Nanobody variants against the ribonuclease P protein

A histidine flanked by two glutamines sits on a helix of the target, the protein component of ribonuclease P from Gammaproteobacteria. A nanobody was edited against this protein, and each design was compared with the running best, initially the starting design. All structures and binding effects here were computed, not measured.

Target sequence: MNQLQDFRFRKSQRLLTSGNYSAVFDDAQIKASHPHFLILASPNAATHARLGLVIAKKNVRHAVDRNRLKRLIRETFRGKQHQMPAIDAIVLARRGSDQLNNRETAKILDKLWERVAKKANNPNPQQRNESRSRPK

Starting nanobody: ELQLVESGGGLVQAGGSLTVSCAASGFNFSLWAMGWSRQAPGKERELVAAISSLGSTSYADTVKGRFTISRDNAKNTLYLQMNSLKPEDTAMYYCAKINGLLGGRYAYWGQGTQVTVSG

Modelled complex:
């Protein structure tokens, strides 16, 4: 009974307060961007990842589309959470996100989550630019 | 190429103190919860201390008050200060990178460093 494999989305995995959202917005250390979605993330004081959603009515007018996007974001997060550090991640839906079908949306979100995990596994991504070659 | 390299283990008399260290590389150390596990002969590995990326700590009851976990994100190094050591603290001590899965069941471990407490 101690070997519960758990990929379900639980209430403890939710960002519940405006303070939690503000902390991520103010100091996001990981960003993964797409024309229709943005993921911002920062470390948290827990030992597990948490998810917040920003699906503004100005970007996604119809409630049915906002609820569909919430479900897809939660499902893709749930599938990737075992690869994540203990971060608070906010997914923002941008204009046009409601025009994609479920398969296209899930593929985009899966790739964004993979980029978040990859950035979390890179040693110190904020190291000096001189360590990278540039043509100029 | 994730690497966790423990050091600082050794033989110490009961009541004594010892600090073990873990040098981490191959990942963004500052974003990950880290911990110390130990395994005594014939026993299951147990997590004895954990520290979040922001410095929040937790301890197993058997070591609370005697052990202190800390981290230096600038040096990518994790520490465990062990005071008031007892023979039952004898174990191989492993540095652990704790993933973000609820419950913390998936972790990466190093080779370990032996701590032996003589009574």
């Amino acid at each position: 009974m101690n070997q519960l494999q758990d990929f379900r989305f639980r209430k403890s995995q939710r960002l519940l307060t405006s303070g939690n959202y503000s902390a991520v917005f103010d100091d996001a250390q990981i960003k993964a961007s797409h024309p229709h979605f943005l993921i911002l993330a920062s470390p948290n004081a827990a030992t597990h990842a948490r998810l917040g959603l920003v699906i503004a009515k100005k970007n996604v007018r119809h409630a049915v589309d906002r609820n569909r996007l919430k479900r897809l974001i939660r499902e893709t997060f749930r599938g990737k959470q075992h690869q994540m550090p203990a971060i608070d991640a906010i997914v923002l839906a941008r204009r046009g996100s409601d025009q994609l079908n479920n398969r296209e949306t899930a593929k985009i979100l899966d790739k964004l989550w993979e980029r978040v995990a990859k950035k979390a596994n890179n040693p110190n991504p904020q190291q000096r630019n001189e360590s990278r070659s540039r043509p100029k | 190429e994730l690497q966790l390299v423990e050091s600082g283990g050794g033989l110490v008399q009961a009541g004594g103190s010892l600090t073990v260290s873990c040098a981490a590389s191959g990942f963004n150390f500052s974003l990950w919860a880290m911990g110390w596990s130990r395994q005594a002969p014939g026993k299951e590995r147990e997590l004895v201390a954990a520290i979040s990326s922001l410095g929040s700590t937790s301890y197993a009851d058997t070591v609370k008050g005697r052990f202190t976990i800390s981290r230096d994100n600038a040096k990518n190094t994790l520490y465990l200060q062990m005071n008031s050591l007892k023979p039952e603290d004898t174990a191989m001590y492993y540095c652990a990178k704790i993933n973000g899965l609820l419950g913390g069941r998936y972790a990466y471990w190093g080779q370990g460093t032996q701590v032996t407490v003589s009574g």

Numbering runs sequentially along each chain, not by an antibody scheme.

S52N and L54I in CDR2 with L101A in CDR3, compared with the running best, were predicted to reduce affinity. Neither this design nor the start could be placed reliably on the target, so contacts offered no explanation.

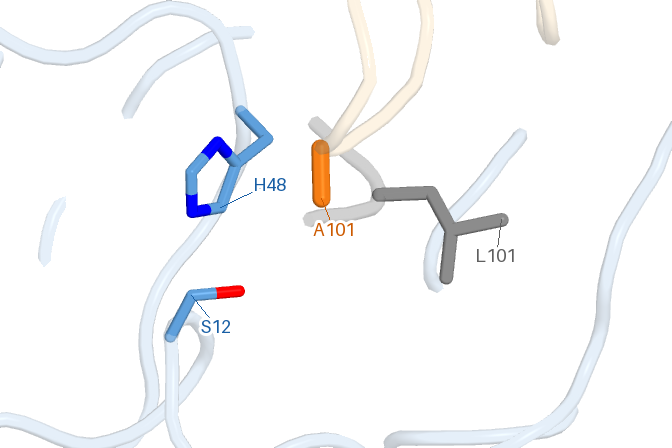
L101A near target Ser12 and His48, old binder overlaid on the new pose, with the old side chain gray, the new one orange and target residues blue. Each close-up shows one of several predicted models, with close polar atoms joined by dashes; some don't hold up in repeat predictions, and the text doesn't count them.

Against the running best, the S53D variant lost on predicted affinity. It put a negative charge in CDR2, but the binding mode remained uncertain.

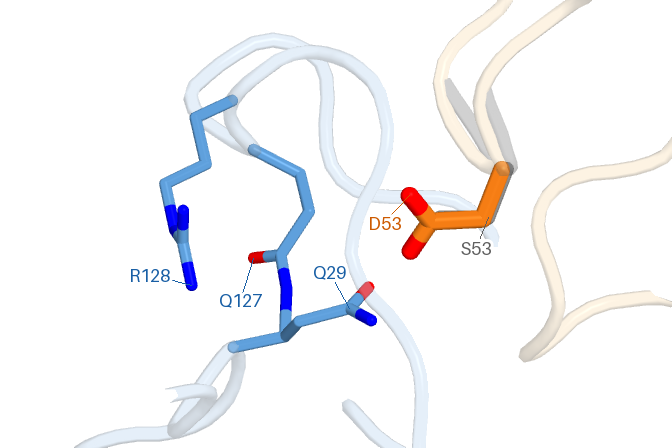
S53D near target Gln29, Gln127 and Arg128, old binder overlaid on the new pose.

The computed outcome of A33T was a loss of binding. A branched, polar side chain replaced a methyl group in CDR1, with no dependable pose to show why that mattered.

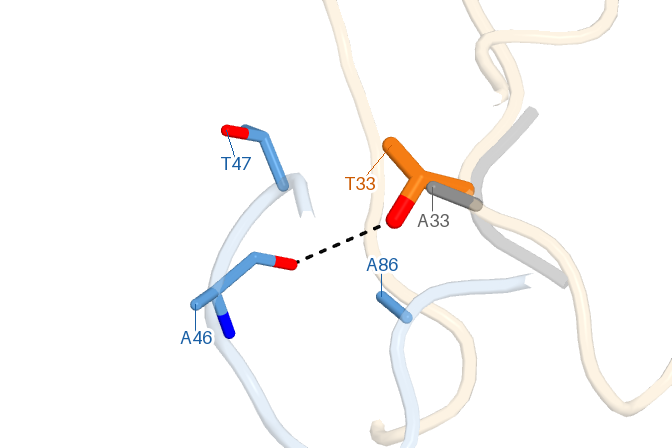
A33T near target Ala46, Thr47 and Ala86.

In this binder, S30Y, L31M and S52I together reduced modelled binding. Bulkier residues replaced serines in CDR1 and CDR2, and methionine replaced a branched leucine, but the complex stayed unresolved.

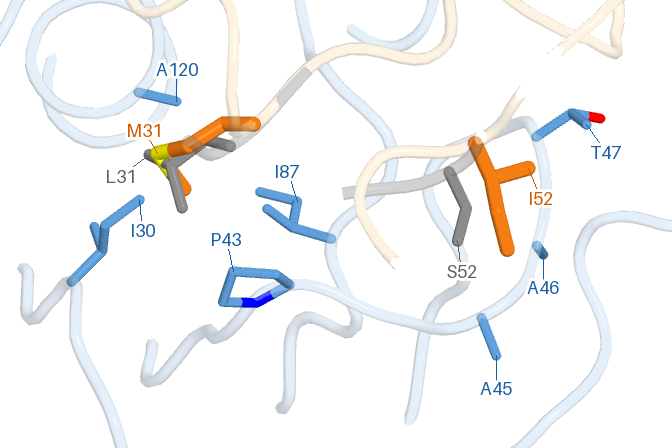
L31M and S52I near target Ile30, Pro43, Ala45 and Ala120.

L102H was predicted to roughly preserve affinity. A polar ring at this CDR3 position brought no settled pose, and the start remained the running best.

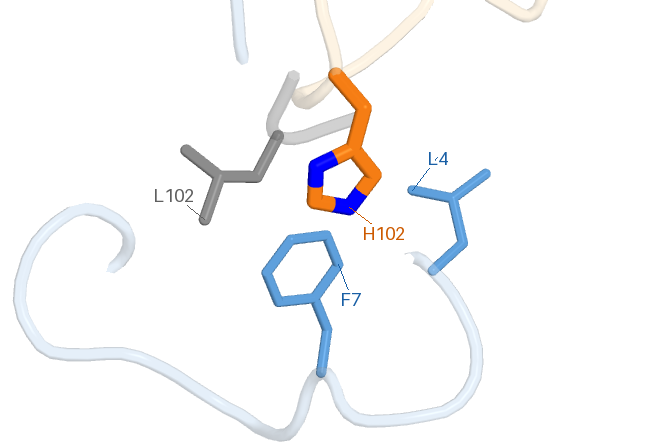
L102H near target Leu4 and Phe7, old binder overlaid on the new pose.

Against the running best, the variant with L101N and L102P won on predicted affinity. A credible pose emerged, with binder Asn101 resting against target Gln81 and His82 and hydrogen-bonding to the histidine's backbone. Binder Pro102 lay against target Gln13 and His48. Proline may have stiffened CDR3 into a suitable shape, although neither edit was tested alone. Both were carried forward.

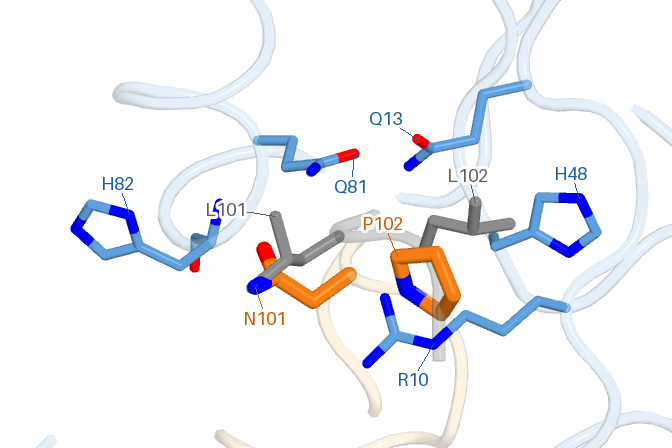
L101N and L102P near target Gln13, His48, Gln81 and His82, old binder overlaid on the new pose.

The outcome of G100F was a large predicted loss of binding. In CDR3, Gly100 had formed backbone-to-backbone hydrogen bonds with target Ala49, Gln81 and Met84, whereas the variant had no reliable pose. So close an approach probably left no room for a ring.

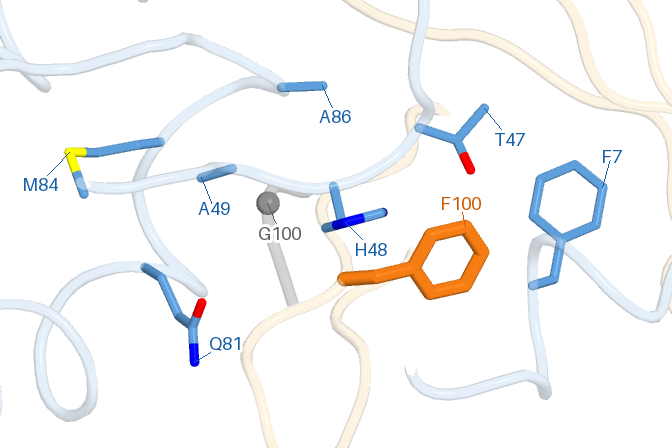
G100F overlaid on the earlier pose, near target Ala49, Gln81 and Met84.

N28D in CDR1 with P102Y in CDR3 sharply reduced computed binding. Binder Asn28 had only grazed the target from Ala120 to Asn124, while Pro102 had met target Gln13 and His48. The pose now became uncertain, perhaps through the new charge, the loss of proline's rigidity, or both.

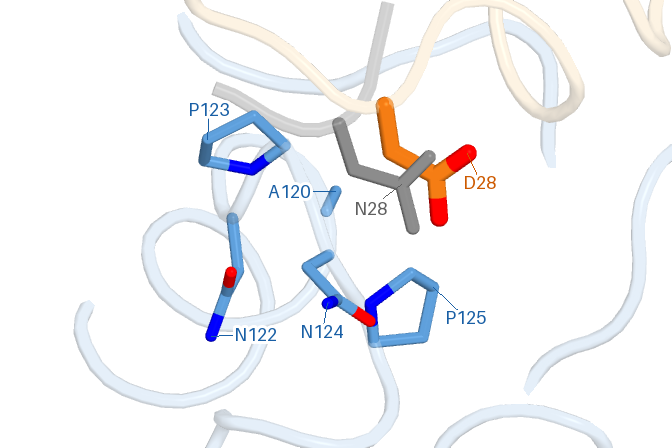
N28D near target Ala120, Asn122 and Pro123.

The CDR3 edits N101A, G103D and Y106K were predicted to enhance affinity. In a shifted pose, binder Ala101 still lay against target Gln81 and His82, but a backbone-to-backbone hydrogen bond with Gln81 replaced the bond to His82. Binder positions 103 and 106 had lacked steady contacts; now Asp103 brushed that histidine and Lys106 leaned on it. Binder Pro102 also reached target Phe9. A closer fit around the histidine may explain the gain, and all three edits were kept.

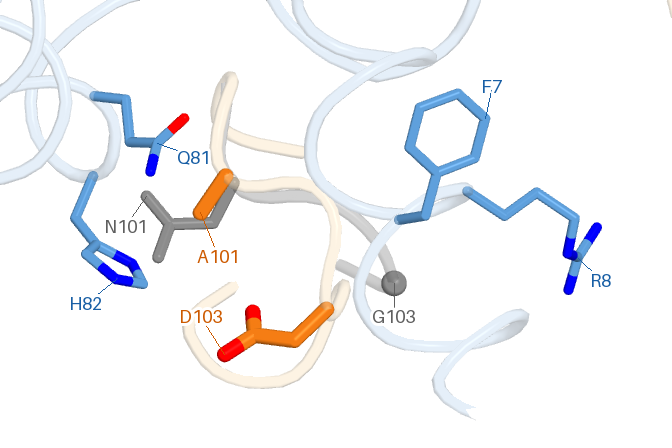
N101A and G103D near target Phe7, Arg8, Gln81 and His82.

Against this new running best, the F27E variant lost heavily on predicted affinity. The CDR1 ring had covered target Asn121, whereas glutamate found no lasting partner. The pose moved, binder Asn28 lost its backbone hydrogen bond with target Ala120, and binder Leu31 left target Pro43 and Ala120 for Pro123. The ring probably helped seat CDR1 as a flexible, charged chain could not.

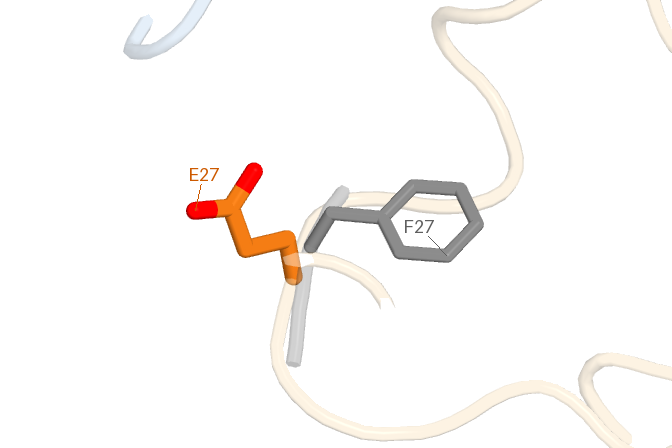
F27E, with the old binder overlaid on the new pose.

The modelled outcome of N99L in CDR3 was a large loss of binding. Asparagine had nestled against target His82, while leucine engaged it through a hydrogen bond from its own backbone. As the pose shifted, CDR1 gained other contacts, but binder Phe27 and Trp32 parted from target Asn121 and Ala120, respectively. A small polar side chain seemed better suited beside the histidine.

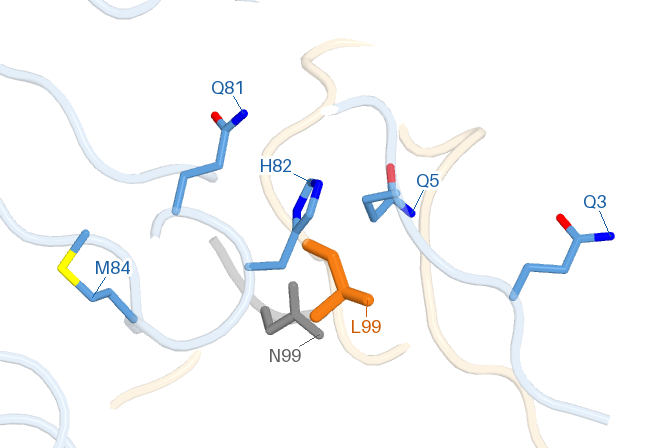
N99L near target Gln81, His82 and Met84.

In this binder, G100N with P102D greatly reduced predicted binding. Binder Asn100 touched target His48 and Gln81 and bonded to the latter's backbone, but glycine's backbone network was gone. Binder Asp102 only skimmed Gln81, giving up proline's contacts with target Phe9, Gln13 and His48, and binder Ala101 lost its hold as the pose moved. Either edit could have unseated CDR3.

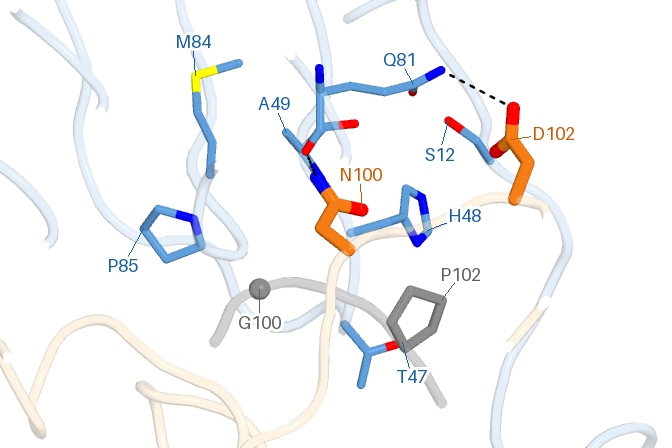
G100N and P102D near target His48, Ala49, Gln81 and Met84.

W32M, S52T and D103L, one in each CDR, were predicted to reduce affinity severely. Binder Trp32 had lain against target Met84, Pro85 and Ala120, a nonpolar patch suited to its broad ring, and bonded to the Ala120 backbone. Binder Ser52 had bonded to the backbone of target Ala45, while binder Asp103 made little contact. No trustworthy pose remained, and the three effects could not be separated.

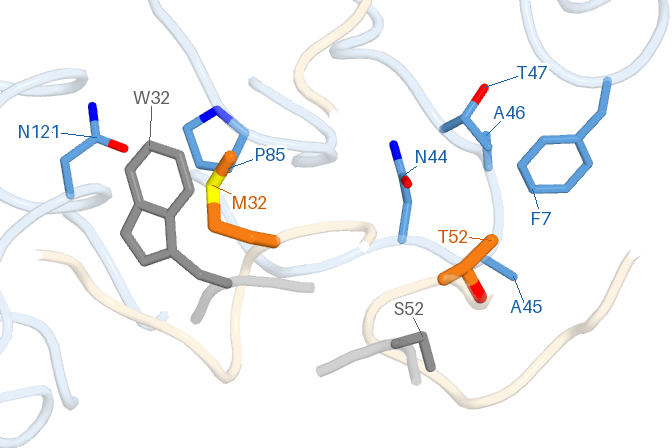
W32M and S52T near target Ala45, Thr47, Pro85 and Asn121.

Against the running best, the variant with W32E, N99R and A101Q lost by a wide margin on computed affinity. Of tryptophan's partners, binder Glu32 kept only target Pro85, and binder Gln101 left target Gln81 and His82 for a glancing contact with Phe9. Binder Arg99 formed hydrogen bonds with target His82, Gln83, Met84 and Asn121, but in the shifted pose binder Phe27, Asn28 and Lys97 lost contacts. The new bonds apparently could not offset those losses.

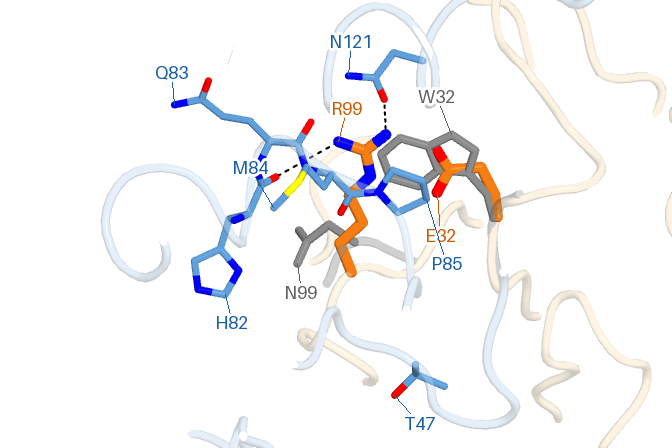
N99R and W32E near target His82, Met84, Pro85 and Asn121, old binder overlaid on the new pose.

The predicted outcome of L31M, S56W and N99T was no real change in binding. Binder Met31 kept leucine's contacts with target Pro43 and Ala120 but not Ile30. In CDR2, Trp56 pressed on target Ala45, which serine had scarcely reached, and binder Thr99, small and polar, stayed against target His82. The pose shifted, with CDR1 gaining contacts through Asn28 and losing others. Gains and losses may have cancelled, and the edits were not kept.

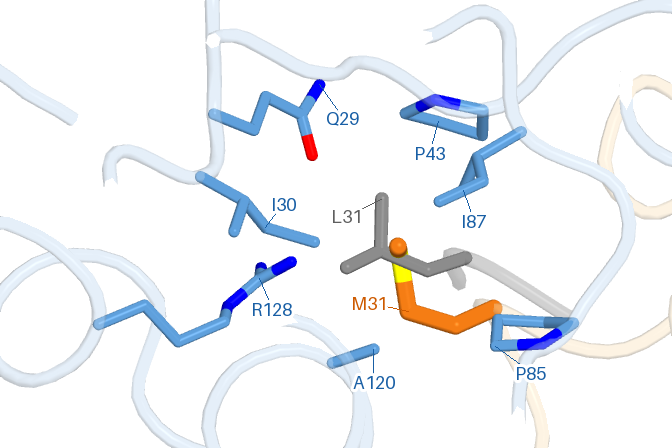
L31M near target Ile30, Pro43 and Ala120.

S52Q with P102L strongly reduced modelled binding. Binder Ser52 had sat against target Ala45, and binder Pro102 against target Phe9, Gln13 and His48, but the variant could not be placed with confidence. Glutamine may have been too long, or leucine may have loosened CDR3.

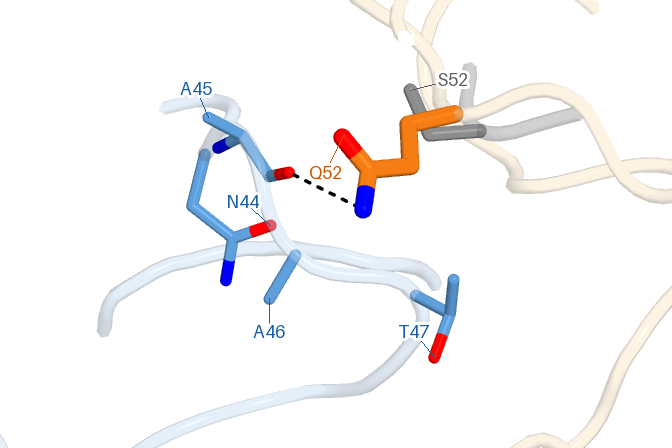
S52Q near target Asn44, Ala45, Ala46 and Thr47.

L31F, S53Q and S56D, compared with the running best, were predicted to reduce affinity greatly. Binder Phe31 added target Gln29, Pro85 and Ile87 to leucine's partners. Binder Gln53 met target Pro43 and bonded to the backbone of Ala86 instead of Asn44, while binder Asp56 stayed marginal. However, binder Asn28, Ala33 and Leu54 lost contacts with target Ala120, Thr47 and Pro43, respectively. The larger side chains may have displaced their neighbours.

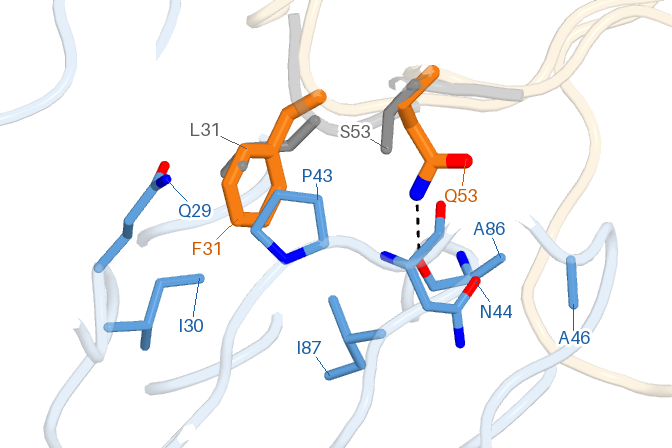
L31F and S53Q near target Ile30, Pro43, Asn44 and Ala86.

Against the running best, the S53A variant won on predicted affinity and was kept. This CDR2 position exchanged a hydrogen bond to the backbone of target Asn44 for nonpolar contact with Pro43, while binder Pro102 lost touch with target Phe9 and His48. A methyl group plausibly suited the proline ring without the cost of stripping water from a polar group, consistent with the poorer designs containing aspartate or glutamine here.

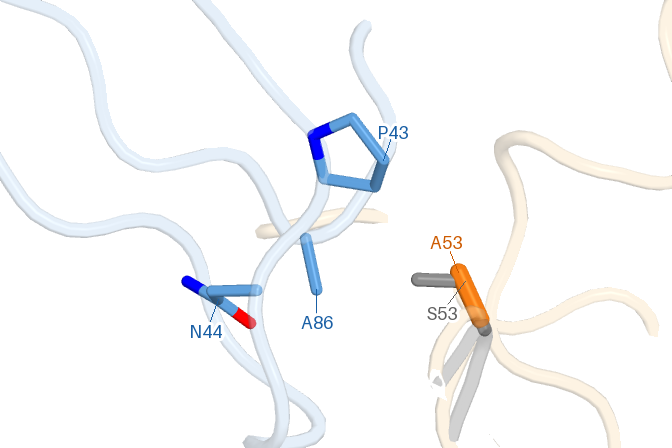
S53A near target Pro43, Asn44 and Ala86.

That design was the best overall, differing from the start by S53A, L101A, L102P, G103D and Y106K. It had a confidently modelled interface and was predicted to bind far better than the start.

Final nanobody: ELQLVESGGGLVQAGGSLTVSCAASGFNFSLWAMGWSRQAPGKERELVAAISALGSTSYADTVKGRFTISRDNAKNTLYLQMNSLKPEDTAMYYCAKINGAPDGRKAYWGQGTQVTVSG

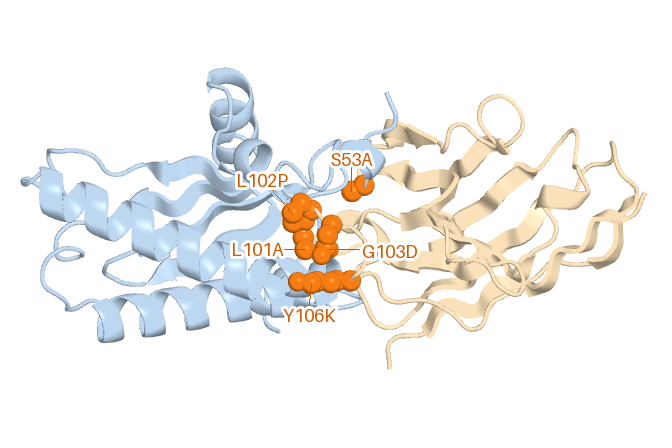
The final complex, target pale blue and binder pale orange, with side chains that differ from the start as orange spheres.

For this target, the predictions favored a CDR3 lying close against target Gln81 and His82. That meant glycine at binder position 100 for backbone hydrogen bonds, a small polar residue at 99, alanine at 101 and proline at 102. Ala101, Pro102, Asp103 and Lys106 were supported only in combinations. In CDR1, the predictions favored aromatic rings, with Phe27 against target Asn121 and Trp32 over target Met84, Pro85 and Ala120, plus a medium-sized nonpolar residue at 31. In CDR2, they favored small residues, with Ser52 bonding to the backbone of target Ala45 and Ala53 against target Pro43.

They argued against a bulky side chain at binder position 100, leucine at 99, acidic replacements for the CDR1 rings, and larger residues at 52 or 53. Extra contacts from one large side chain did not rescue predicted binding when the surrounding residues lost theirs.